Target, a PadR-like family transcriptional regulator from Deinococcus: MPPRMTPQTIAVLLALAQDFDHDHYGFDLLRQTGLQSGTVYPALIRLETHGLVRHFWEEIDPTQAGRPRRRLYRLTASGIELARQLQGRQTGQGVGALA

Starting antibody Fv: VH: EVQLVQSGAEVKKPGASVKVSCKASGYTFTVSAIYWVRQAPGQGLEWIGEIIILTGRTNFNEKFKSRATLTVDTSTSTAYLELSSLRSEDTAVYYCARSLLSSYWGQGTLVTVSS VL: DIQMTQSPSSLSASVGDRVTITCKASQNINNYLAWFQQKPGKAPKGLIYSASSLQSGVPSRFSGSGSGTDFTLTISSLQPEDFATYYCQQYGTPPYTFGQGTKVEIK

This is the structural model for those sequences.
Amino acid sequence: MPPRMTPQTIAVLLALAQDFDHDHYGFDLLRQTGLQSGTVYPALIRLETHGLVRHFWEEIDPTQAGRPRRRLYRLTASGIELARQLQGRQTGQGVGALA
Amino acid sequence: EVQLVQSGAEVKKPGASVKVSCKASGYTFTVSAIYWVRQAPGQGLEWIGEIIILTGRTNFNEKFKSRATLTVDTSTSTAYLELSSLRSEDTAVYYCARSLLSSYWGQGTLVTVSS
Amino acid sequence: DIQMTQSPSSLSASVGDRVTITCKASQNINNYLAWFQQKPGKAPKGLIYSASSLQSGVPSRFSGSGSGTDFTLTISSLQPEDFATYYCQQYGTPPYTFGQGTKVEIK
């Protein structure tokens, strides 16, 4: 059951889909998309609320690393499925995009 | 397969402008910002700026801000760098590049500025 | 601007050697650091992002470590295709500056 998706939320979902086997810092998604934190993090919250994304806390010792722990994000199986459906629609439904 | 294909080499005189194109394919163009980087002969890499495709917003290295313009045409999935008031020290290979997470670079465009 | 200083500027090594390249930032950049490989006449190729995360398709002999200001790229067993110039780049604060490069040459 896909949520209603803004272009910004779709961009965040598809950015995660480009490497869905890895956990992603939110900041890397900012750099990848170029979108601001006030756009990316609400999109991540929305995606997580709909079961399309989940987060993990990175496994570091903040004292040894000299920085706080940060969230990592990954697509769920449902998120991967939706991303593939949207990529099919975004590529012009197969018209010449891959030839 | 993700590709960034750039326009061909250019020879320009000092004071002229150059416009380099970067056509993206194999991914949803609005997903990633496009960076521009240059490399003078025998030198390292220098970040010029970036354009956020979805919003059209740009960020520049201050060194280039007064002379560089970044634009996109989403209908053709093409990004452009225009550099004006060219000088001999602008002779370099200019690259477009995508996304740190799945880094892809164009093949480069040599711009030669000579009198 | 954040200065990125690589060490050494060049090195000579043999196939099978362990190679270590360092990159020092002039201020704290957390782990917002990428490593690139460039061969003559070619565009750079991304190797590592977030200081230690391997890009897809990059051999596991490449690894990155570090946080804050001091970062390291390691090639555990140098292969013939690894002779190239390596660059670090910070992406925490614009402008996203590169190190000056480290040329890895055949001994």

The site spanned a helical face (Ala11, Leu14, Gln18), a polar loop (Asp19 to Tyr25), a helical stretch from Phe27 to Thr33, and loop residues including Gly34 and Arg70. Binder residues are marked VH or VL and numbered sequentially along each chain; unmarked residues are the target's. All structures and binding changes were computed, and none was checked by measurement.

VL Y32G, in CDR-L1, was predicted to be very harmful. The tyrosine had rested against Phe27 and Arg70 and hydrogen-bonded to the arginine. Glycine offers neither a ring nor a hydroxyl, which probably explains why no reliable complex emerged.

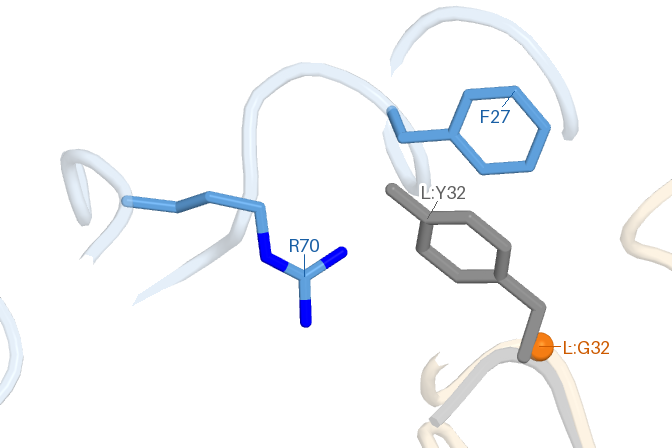
VL Y32G laid onto the earlier pose beside Phe27 and Arg70, with the old side chain gray, the new residue orange and the target's residues blue. In every panel, a dashed line is a polar contact in that particular model; some don't hold up in repeat predictions, and the text doesn't count them.

VH T28N, in CDR-H1, was superior by the score and became the running best. The threonine had lain against Leu14, whereas the asparagine made a backbone hydrogen bond to Gln18. VH Val31 also bonded to Gln18, and CDR-H2 picked up Thr33 while releasing Pro7 and Gln8, although VH Ala33 lost its backbone bond to Gln32. The benefit may have come from this resettling of the loops more than from the amide itself.

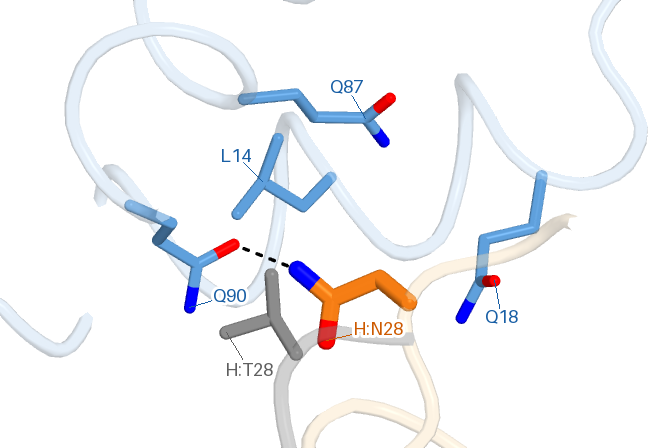
VH T28N with Leu14, Gln18, Gln87 and Gln90.

Together, VH Y27F and VL Y49F made the design more likely to bind, by the model, and both were carried forward. VH residue 27, in CDR-H1, only grazed Gln18 before and after. Framework residue VL 49 kept its ring against His22 but lost a hydrogen bond to the Asp23 backbone, so that hydroxyl was apparently dispensable. VH Ser32 gained a bond to Gln18, and VH Leu54 reached Ala11. Neither mutation could be credited alone.

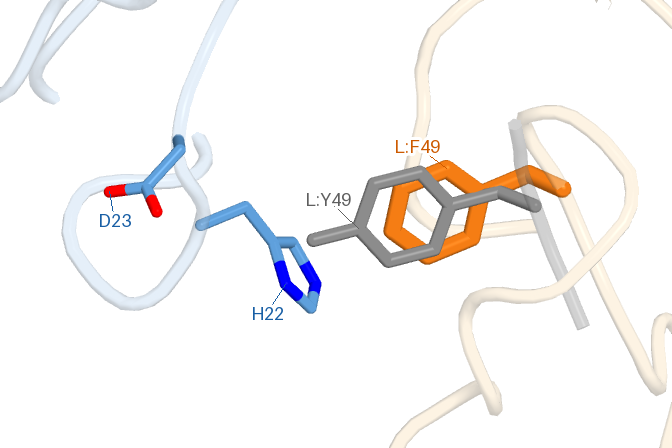
VL Y49F with His22 and Asp23.

By the score, VH I52V in CDR-H2 was inferior. Isoleucine had covered Thr33 and Gly34, while valine, one carbon shorter, touched only Gly34. The binder shifted, regaining contact with Pro7 and Gln8 but losing backbone bonds from CDR-H1 to Gln18 and Gln32. The longer side chain may have helped hold it in place.

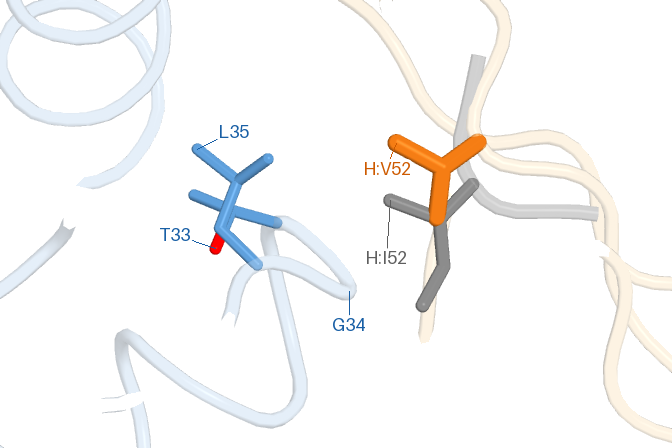
VH I52V with Thr33, Gly34 and Leu35, the old binder laid onto the new pose.

VH L100N, in CDR-H3, was predicted to be helpful and joined the running best. Both side chains lay against Gln32, but the neighbours gained backbone hydrogen bonds, VH Ser99 to Arg31 and VH Ser102 to Asp19. VH Val31 also settled against Gln18. A small polar residue plausibly let the loop sit better on this charged surface.

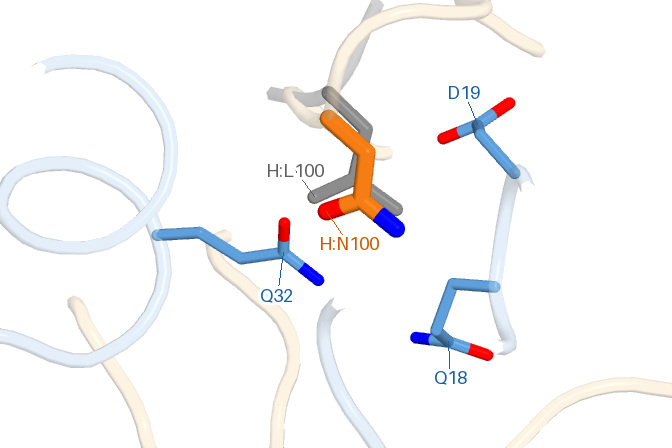
VH L100N with Gln18, Asp19 and Gln32.

Tried on this new background, VH I52V left the design much less likely to bind, by the model. Valine kept both Thr33 and Gly34 this time, while VH Val31 lost Ala11 and VH Ser102 lost its backbone bond to Asp19. These modest changes did not readily explain so large a drop.

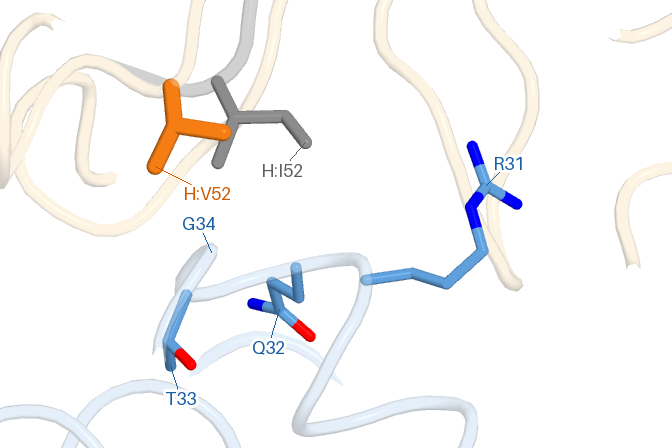
VH I52V with Arg31, Gln32, Thr33 and Gly34.

Pairing VH I52V with VH S99G was predicted to be harmless, though no improvement, and the running best stood. Valine retained only Thr33. The glycine in CDR-H3 preserved the serine's backbone bond to Arg31, which needs no side chain, and VH Tyr35 gained a bond to the same arginine. Since valine alone had fared poorly, the glycine seemed to compensate, perhaps by letting the loop adjust.

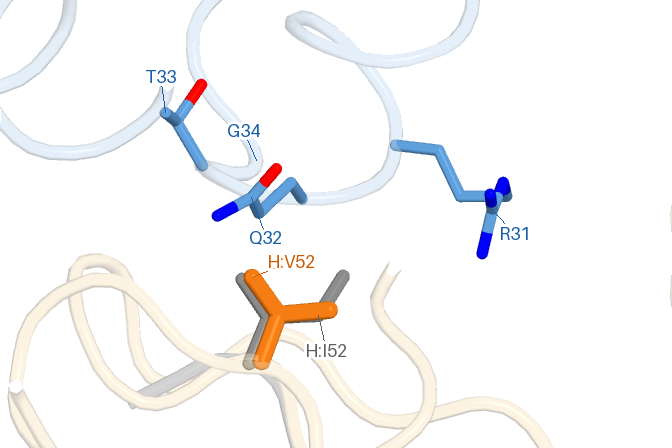
VH I52V in the paired variant, with Arg31, Gln32, Thr33 and Gly34.

The variant with VH N100F and VL N31D was far inferior by the score. The phenylalanine leaned on Arg31 instead of Gln32, and the backbone bond from VH Ser99 to Arg31 disappeared. In CDR-L1, the asparagine had hydrogen-bonded to Tyr25 and Arg70. Aspartate formed a salt bridge with Arg70 but lost Tyr25 and sat close to the like charge of Glu58. Bulk in one loop, repulsion at the other, or both could have been responsible.

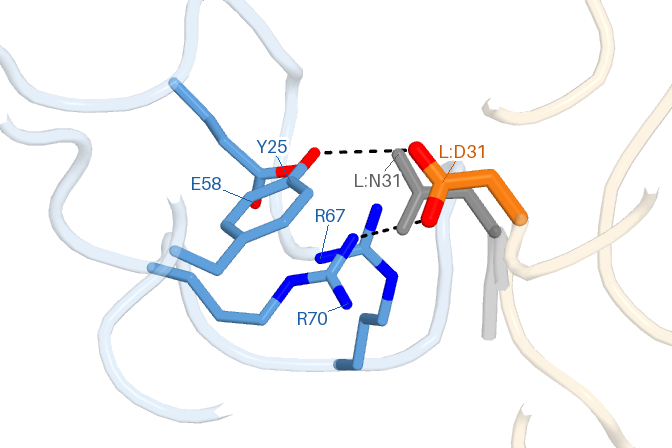
VL N31D with Tyr25, Glu58, Arg67 and Arg70.

For VL N30D, also in CDR-L1, the prediction was strongly harmful. The asparagine had rested on Arg67, and with aspartate the binder could not be placed with confidence. An acid beside an arginine might have seemed a natural match, and the contacts did not explain the result.

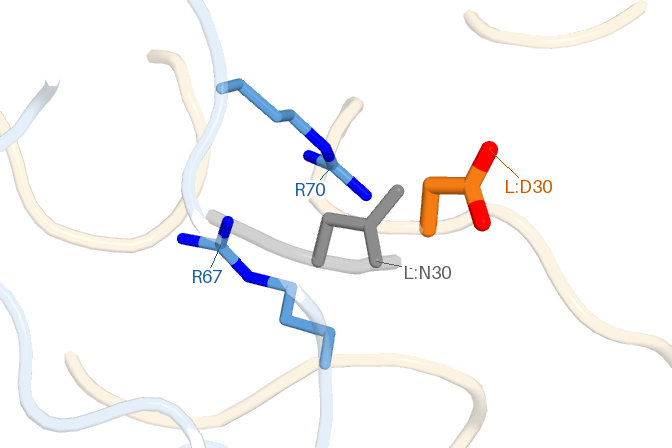
VL N30D with Arg67 and Arg70.

VH L54F with VL F49M was about level with the running best by the score and was not kept. In CDR-H2, the larger ring held on to Ala11 and Leu35 and traded Thr33 and Leu98 for Pro7 and Gln8. The methionine left His22 and only brushed Arg31. VH Asn28 also gained a bond to Gln87. The mutations may each have been neutral, or may have cancelled out.

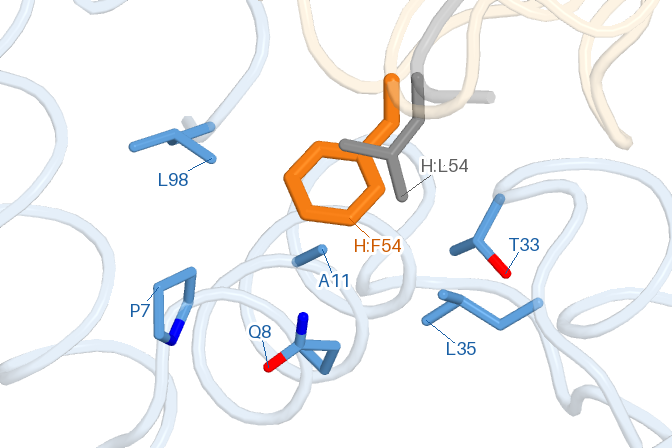
VH L54F with Pro7, Gln8, Ala11, Thr33, Leu35 and Leu98.

With VH I52D, the design was far less likely to bind, by the model. No dependable pose remained. Isoleucine had fitted against Thr33 and Gly34, where a carboxylate would probably be shielded from water without a positive partner.

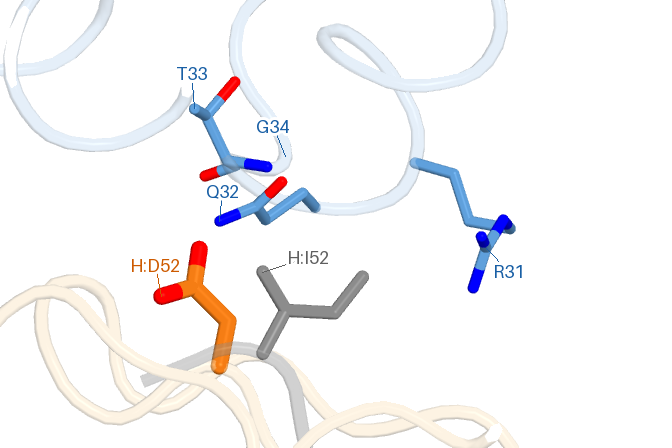
VH I52D laid onto the earlier pose, with Arg31, Gln32, Thr33 and Gly34.

Combining VH N100G and VH L101I made little difference to the score, and neither was adopted. Glycine gave up Gln32 and hardly reached Arg31. VH Leu101 had lain against Asp19, His24 and Asp28, with a backbone bond to Asp19; isoleucine lost that bond and exchanged Asp28 for His22. The VH Ser99 bond to Arg31 also went, so the loop appeared to have more than one workable arrangement.

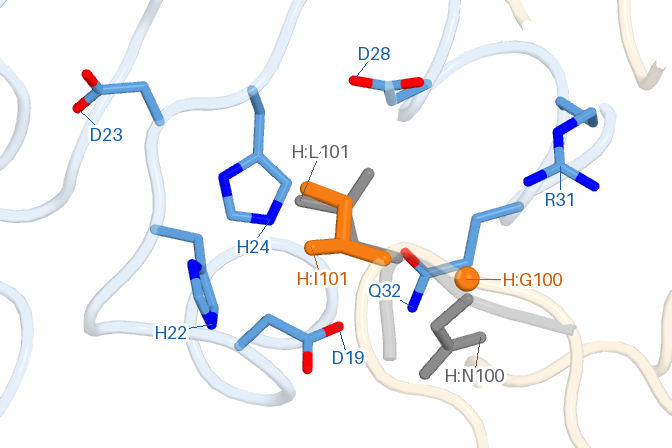
VH L101I and VH N100G with Asp19, His22, His24, Asp28, Arg31 and Gln32.

VH N100S with VH L101N was about as likely to bind as the running best, by the model, and did not replace it. Serine left Gln32 and made only glancing contact with Asp19 and Arg31. Asparagine replaced the leucine's contacts with hydrogen bonds to Asp28 and Arg31. These, with a new bond from VH Asn28 to Gln87, may have offset the loop's lost backbone bonds to Asp19 and Arg31.

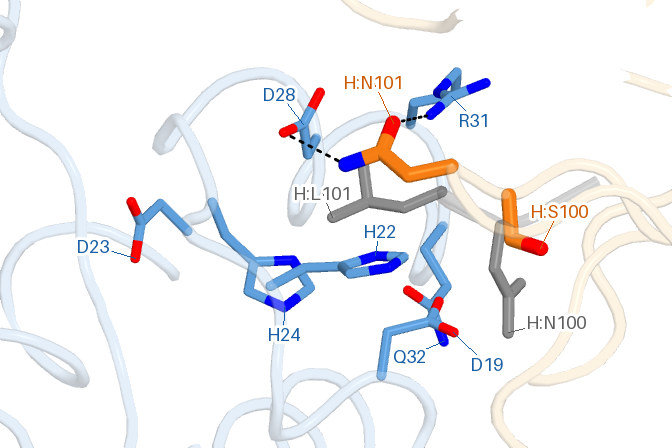
VH L101N and VH N100S with Asp19, His22, His24, Asp28, Arg31 and Gln32.

VH S99R and VH S102G together were predicted to be severely harmful. VH Ser99 had bonded to Arg31 through its backbone, and VH Ser102 to Asp19 through both backbone and side chain. The variant yielded no trustworthy complex. A long cation beside Arg31 could have caused crowding or repulsion, and glycine removed a bonding hydroxyl, but the two effects were not separated.

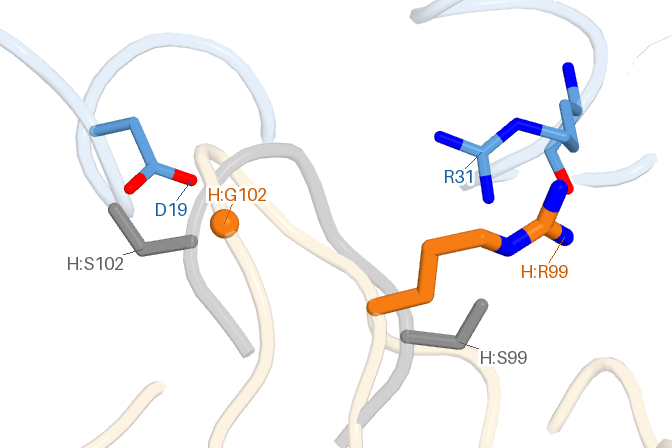
VH S99R and VH S102G laid onto the earlier pose, with Asp19 and Arg31.

The reversion VH N28T, combined with VH L101K, came out inferior by the score. Threonine bonded to Gln87 and gave up the backbone bond to Gln18. Lysine touched His22 and His24 and formed a salt bridge with Asp28, but lost Asp19. Contacts from VH Ser99 and VL Tyr96 to Arg31, and from VH Asn100 to Gln32, also disappeared. The new charge pair apparently did not repay these losses, though either mutation could have caused them.

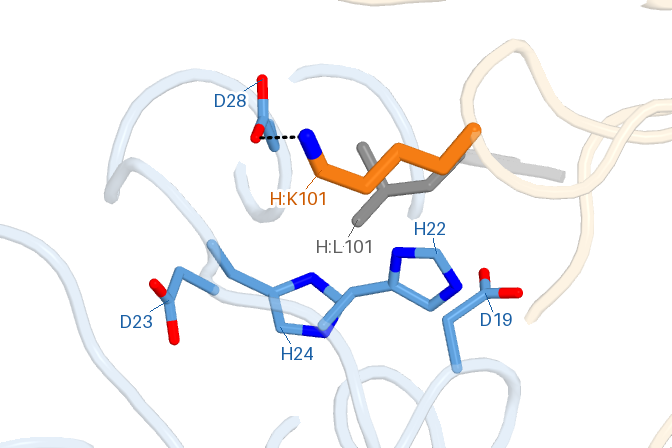
VH L101K with Asp19, His22, Asp23, His24 and Asp28.

The overall best design carried VH Y27F, VH T28N, VH L100N and VL Y49F. It was far superior to the start by the score, with a confidently predicted interface.

Final Fv: VH: EVQLVQSGAEVKKPGASVKVSCKASGFNFTVSAIYWVRQAPGQGLEWIGEIIILTGRTNFNEKFKSRATLTVDTSTSTAYLELSSLRSEDTAVYYCARSNLSSYWGQGTLVTVSS VL: DIQMTQSPSSLSASVGDRVTITCKASQNINNYLAWFQQKPGKAPKGLIFSASSLQSGVPSRFSGSGSGTDFTLTISSLQPEDFATYYCQQYGTPPYTFGQGTKVEIK

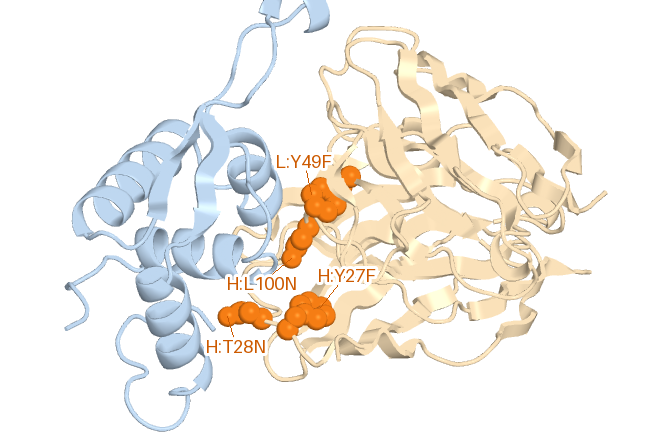
The final complex, with the target pale blue, the binder pale orange and side chains that differ from the start as orange spheres.

Against this target, the predictions favored hydrophobic packing from VH Val31 and VH Leu54 around Ala11, with isoleucine at VH 52 over Thr33 and Gly34. They favored hydrogen bonds to Gln18 from VH Asn28 and VH Ser32, and a CDR-H3 whose backbone could reach Asp19 and Arg31. Small residues suited VH 99 and VH 100, while leucine, isoleucine and asparagine were all workable at VH 101 in the combinations tried. On VL, the preference was for tyrosine at 32 against Phe27 and Arg70, neutral amides at 30 and 31, and phenylalanine at 49 against His22.

The predictions argued against stripping the VL Tyr32 ring, shortening VH Ile52 on its own, or putting aspartate at VH 52 or VL 30. Paired mutations also cast suspicion on bulk at VH 99 and VH 100 and on new charges at VL 31 and VH 101, even where a salt bridge formed.